User: How does a binder grip a helical surface where acidic side chains lie beside exposed hydrophobic ones? My target is a nucleotidyltransferase, and my binder is a nanobody.

Target: MERLKLRYNDCRNAIKTLKIILDEKYSIIVRDATIQRFEYTFEAFWKFVKEFLREREGIVCNSPKKCFRELFSIGEVIGEKEATKLLEMVDDRNMTSHTYKEEVAQILFNWINGYYKLMEKTISKLDILMTI

Starting nanobody: QVQLVQSGGGLVQAGGSLRLSCAASVRLSDIRFMGWYRQAPGKQRELVADIKSSGRTFYADSGKGRFTISRDNAKNTVYLQMNRLKPEDTAVYYCHAIIGSDDVELAWGQGTQVTVSS

Advisor: It has to supply polar partners for the target's E88, D91 and D92 while covering the neighboring M95, I107 and W111. Every structure and outcome here comes from computer prediction, with no binding measured. Numbering is sequential along each chain, not by an antibody scheme. Each variant is built on and compared with the current lead, initially your starting nanobody.

User: What's the likely effect of S54E, F58Y and D102L together?

Advisor: Likely no real change. In CDR2, S54 hydrogen-bonds to target E88, whereas glutamate puts negative charge near target E88 and D91, apparently at little net cost. Y58 lies against target N110 and W111 as phenylalanine does. In CDR3, L102 keeps the hydrogen bond to target H98, which uses the backbone.

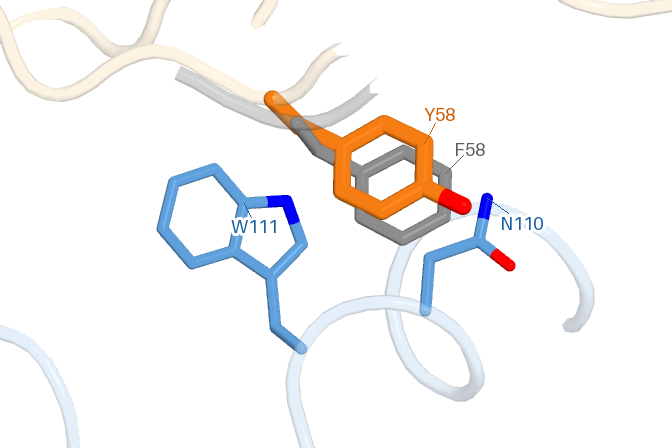
F58Y beside target N110 and W111, with the old side chain gray, the new one orange and target residues blue. Here and below, any dashes link polar atoms that lie close in one sampled model; some don't hold up in repeat predictions, and the text doesn't count them.

User: Should I98L be considered a gain-of-binding variant?

Advisor: No, predicted binding is neutral. This CDR3 side chain keeps target I107 and trades target V104 for M95, while the binder's L106 picks up target V104. Hydrophobic coverage seems simply to be redistributed.

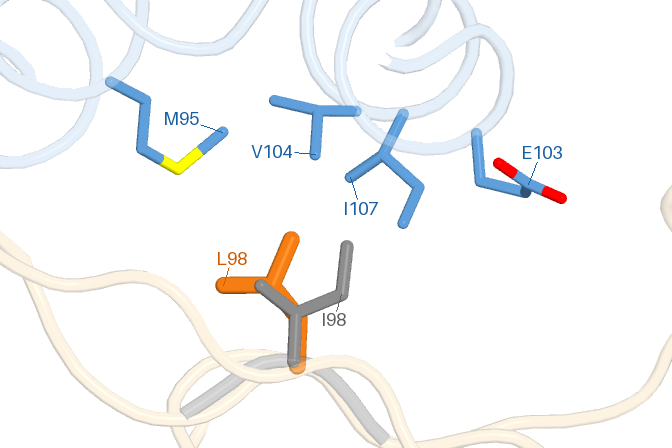
I98L with target M95, E103, V104 and I107.

User: Should I98V with D102R be avoided?

Advisor: Not necessarily; the pair is predicted to be neutral. The shorter valine leaves target V104 and only grazes M95 and I107. R102 preserves the backbone bond to target H98, and the binder's R32 gains a salt bridge to target D91. Neither substitution is kept.

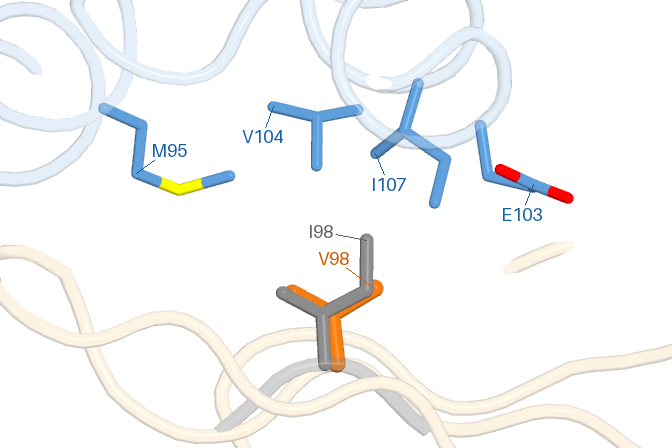
I98V with target M95, E103, V104 and I107.

User: Does F33H enhance binding to the target?

Advisor: Yes, it enhances predicted binding and becomes the current lead. In CDR1, F33 rests on target M95, I107 and W111. Histidine keeps that packing and adds a hydrogen bond to target D92, so a polar ring probably suits this border between acidic and hydrophobic surface.

The binder's R32 also switches its salt bridge from target D92 to D91. Its Y37 gains a hydrogen bond to the backbone of target E103, and its D50 gains one to target W111.

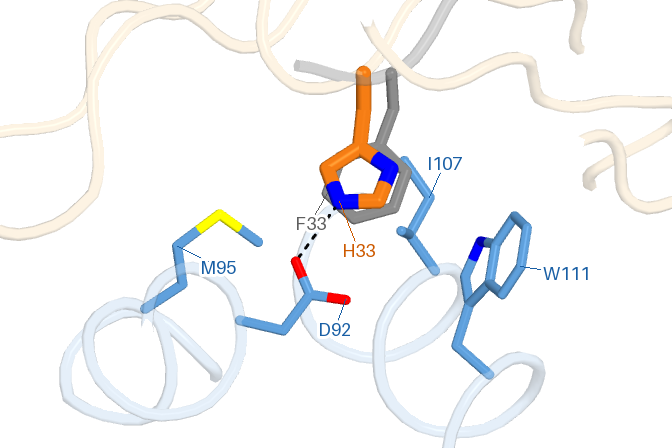
F33H with target D92, M95, I107 and W111.

User: In short, what is the expected effect of R56K, F58N and L106D?

Advisor: They are expected to have little effect. In CDR2, K56 stays on target W111 but gives up arginine's salt bridge to target E88 and its proximity to the positive K85. N58 keeps its packing and hydrogen-bonds to the backbone of target N110. In CDR3, D106 replaces packing on target K101 and E103 with a like charge near E103. Gains and losses may cancel.

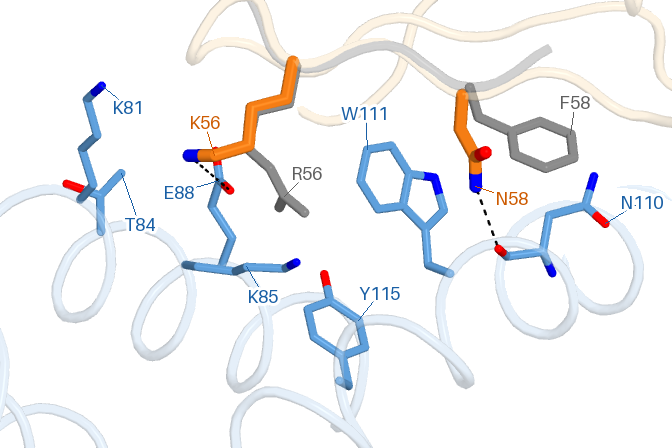
R56K and F58N with target K85, E88, N110 and W111.

User: Do K52Y and S101T leave the target bound more firmly than the current lead does?

Advisor: No, less firmly, according to the prediction. In CDR2, K52 forms a salt bridge to target D92 and a hydrogen bond to target Y115. Tyrosine loses both, though it still touches target W111 and hydrogen-bonds to D92 and the E88 backbone. In CDR3, S101 contacts target D91, while threonine just brushes N94. Losing positive charge beside the acids is a plausible cause, but the substitutions are not separated.

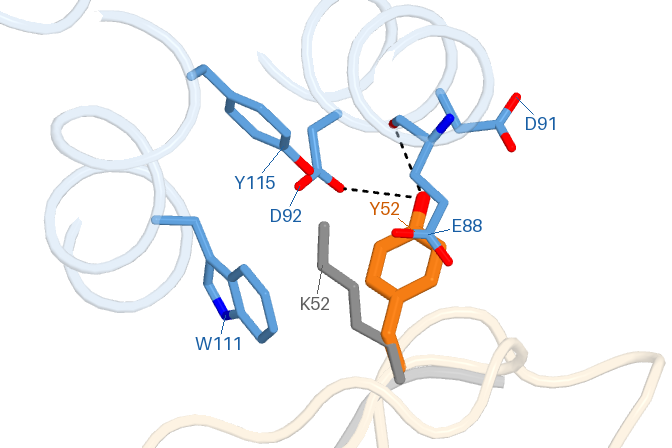
K52Y with target E88, D91, D92, W111 and Y115.

User: What's the likely effect of R56T?

Advisor: Likely about the same binding. Threonine leaves target K85, stays on W111 and replaces the salt bridge to E88 with a hydrogen bond. That salt bridge appears dispensable, perhaps because arginine also brings its charge close to target K85.

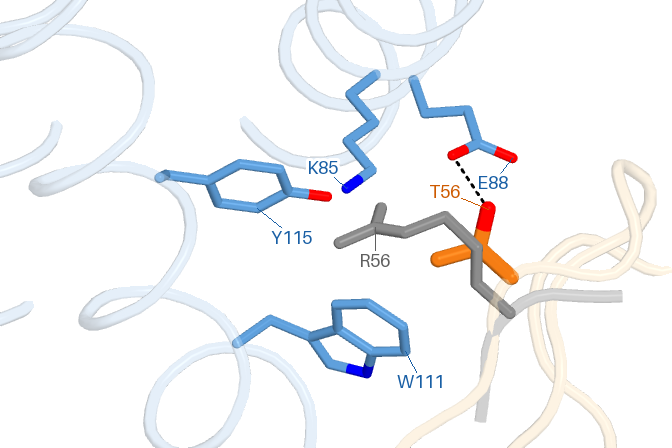
R56T with target K85, E88, W111 and Y115.

User: Should I98V with D103E be considered a gain-of-binding variant?

Advisor: No, computed binding is neutral. Valine keeps target M95 but loses target V104 and I107, with the binder's L106 again reaching target V104. In CDR3, D103 scarcely meets target H98, and glutamate has no lasting contact, so there seems little to lose there.

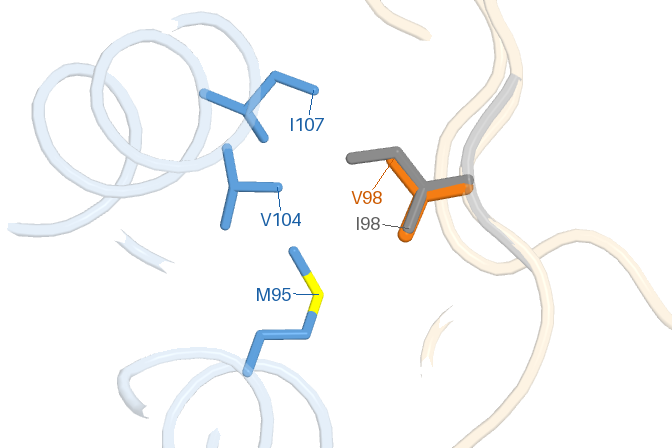
I98V with target M95, V104 and I107.

User: Should the combination of K52R, S53R and T57A be avoided?

Advisor: No, it boosts predicted binding, and all three CDR2 substitutions join the current lead. R52 keeps lysine's contacts with target D92, W111 and Y115, and adds packing, a salt bridge and a backbone hydrogen bond at target E88. Arginine's broad guanidinium group plausibly spans the acids better.

R53 grazes target E88 where serine has no stable contact, and position 57 skims target W111 before and after. R52 changes the contacts most, but the gain belongs to the set.

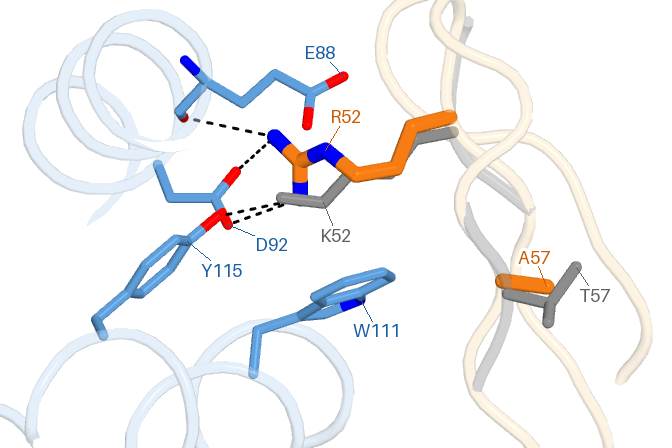
K52R and T57A with target E88, D92, W111 and Y115.

User: Does the variant with R52Y, R56S and L106I enhance binding?

Advisor: No, it reduces predicted binding. Y52 hydrogen-bonds to target D92 and the E88 backbone, but loses the salt bridges and the bond to target Y115. S56 turns its own salt bridge with target E88 into a hydrogen bond. I106 keeps target E103 but loses K101, and the binder's H33 slips off target M95. Both variants with Y52 fare worse, suggesting that charge matters there, although neither isolates it.

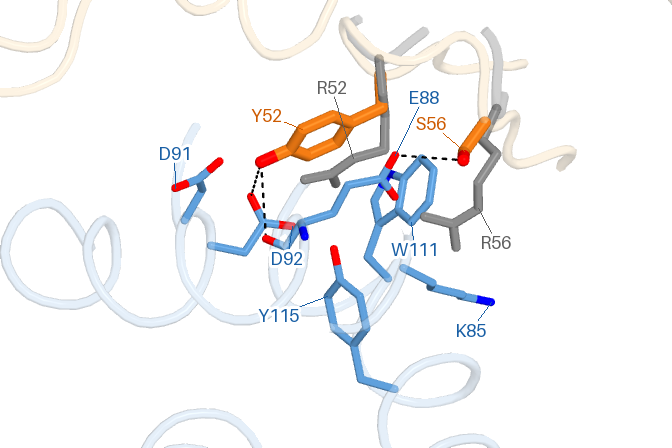
R52Y and R56S with target K85, E88, D92, W111 and Y115.

User: Briefly, what is the expected effect of R56A, F58Y and S101V?

Advisor: No real effect is expected. Alanine drops target K85 and E88 but still touches W111. Y58 keeps its packing and adds a hydrogen bond to target N110, while position 101 has no persistent contact either way. Position 56 again looks permissive.

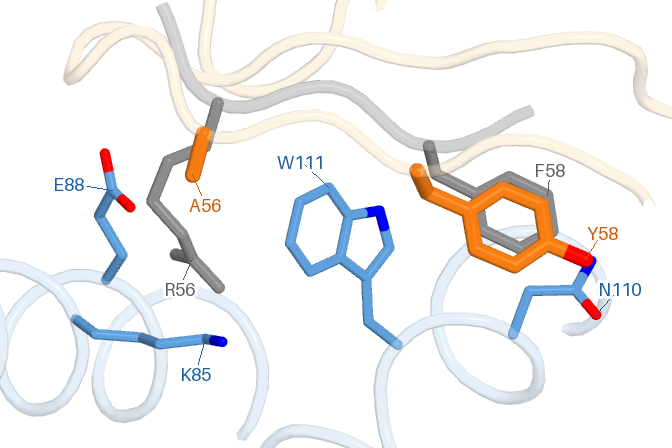
R56A and F58Y with target K85, E88, N110 and W111.

User: Do D102Y and E105V leave the target bound more firmly?

Advisor: Yes, more firmly in the prediction, so both enter the current lead. By now, neither CDR3 acid makes a steady target contact. Y102 restores the backbone bond to target H98, while V105 remains out of contact. The binder's H96 shifts from target E103 to I107, R52 loses its salt bridge to target E88, and L106 leaves target K101.

These contacts do not clearly explain the gain. Removing negative charge near an acidic surface may help, though earlier variants replacing D102 are neutral.

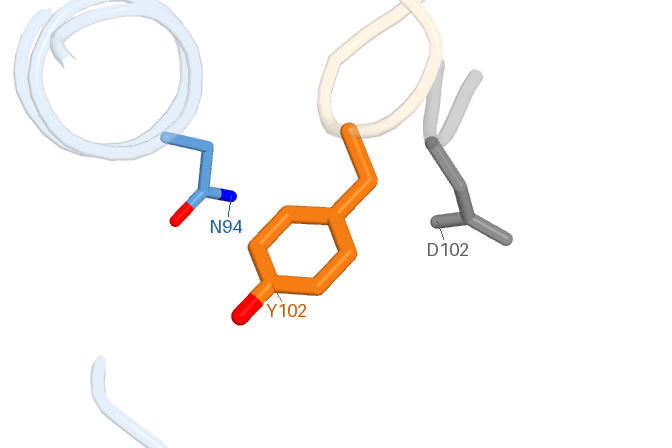
D102Y with target N94.

User: What's the likely effect of R32Y with S101Y?

Advisor: Likely no appreciable change. In CDR1, Y32 gives up the salt bridge to target D91 but lies against both D91 and M95. Y101 rests on target N94, which serine only skims. The added packing may offset the lost charge pair.

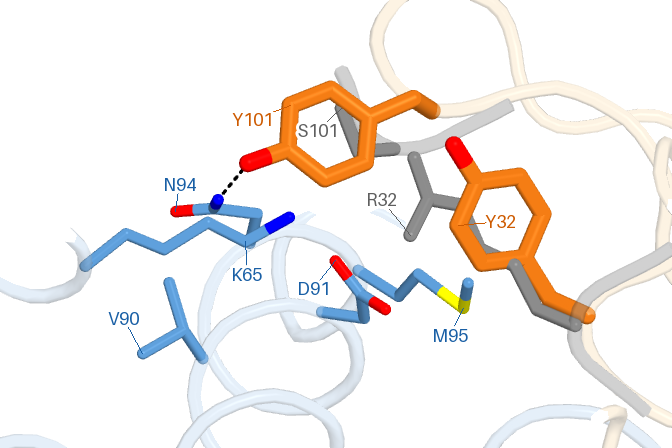
R32Y and S101Y with target D91, N94 and M95.

User: Should H33E be considered a gain-of-binding variant?

Advisor: No, it loses a great deal of predicted binding. Glutamate replaces the hydrogen bond to target D92 with a like charge, and loses target M95 and W111, keeping only I107. The binder's framework residues Y37 and L47 also come away from target I107. Repulsion and the loss of a ring against hydrophobic surface probably act together.

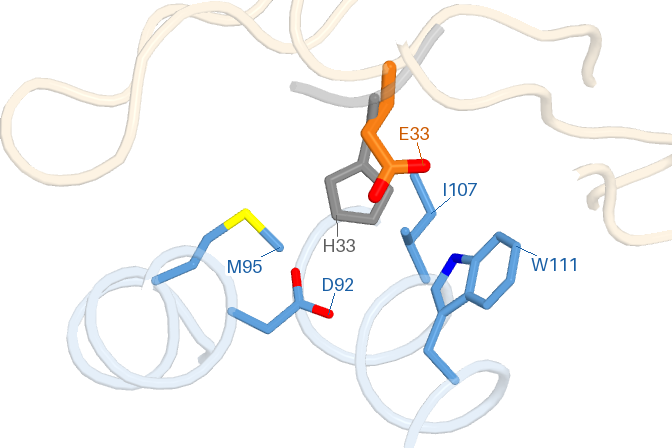
H33E with target D92, M95, I107 and W111.

User: Should S101Y on its own be avoided?

Advisor: Not necessarily; it is neutral in the prediction. Serine only brushes target N94 and M95, whereas tyrosine packs against N94 and hydrogen-bonds to it. The extra contact brings no evident benefit, so the current lead stays.

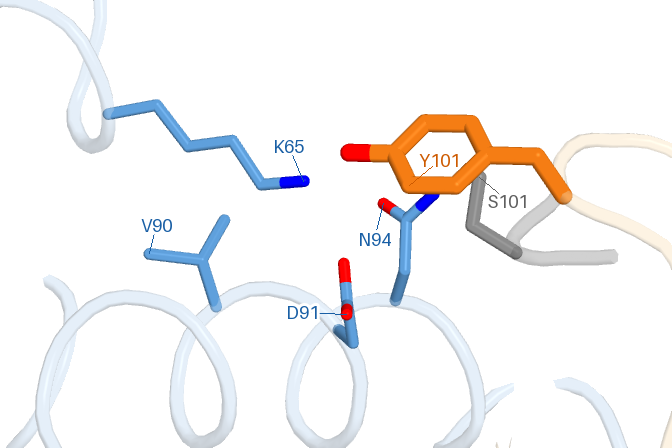
S101Y with target K65, V90, D91 and N94.

User: Which design comes out best overall?

Advisor: The one carrying F33H, K52R, S53R, T57A, D102Y and E105V. Its predicted binding is far better than the starting nanobody's, and its interface is modelled with confidence.

Final nanobody: QVQLVQSGGGLVQAGGSLRLSCAASVRLSDIRHMGWYRQAPGKQRELVADIRRSGRAFYADSGKGRFTISRDNAKNTVYLQMNRLKPEDTAVYYCHAIIGSYDVVLAWGQGTQVTVSS

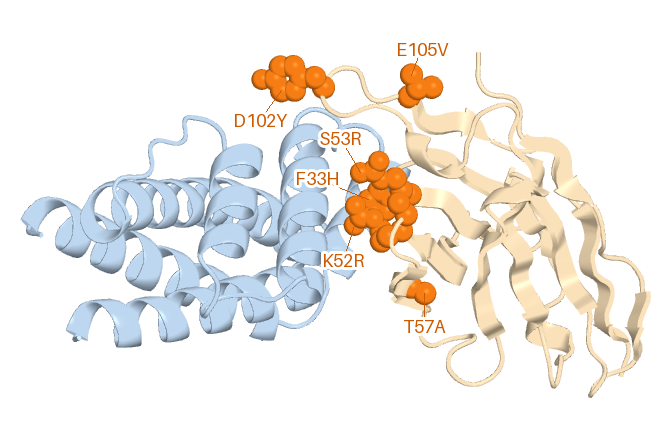
The final complex, with the target pale blue, the binder pale orange and side chains that differ from the start as orange spheres.

User: What does this target want from a binder?

Advisor: The predictions favor a polar ring at binder position 33, where histidine covers target M95, I107 and W111 while bonding to D92. They also favor positive charge facing the acids. In the final design, R52 pairs with target D92 and bonds to Y115 and the E88 backbone, while R32 and R53 pair with target D91.

Around this core, the binder's Y37, L47, H96 and I98 cover target I107, and its F58 lies on target W111. CDR3 does better with Y102 and V105 together than with the original acids. Binder positions 56, 58, 98 and 101 tolerate several side chains without a clear gain.

The predictions argue most strongly against glutamate at binder position 33 and, less conclusively, against replacing the positive charge at 52 with tyrosine.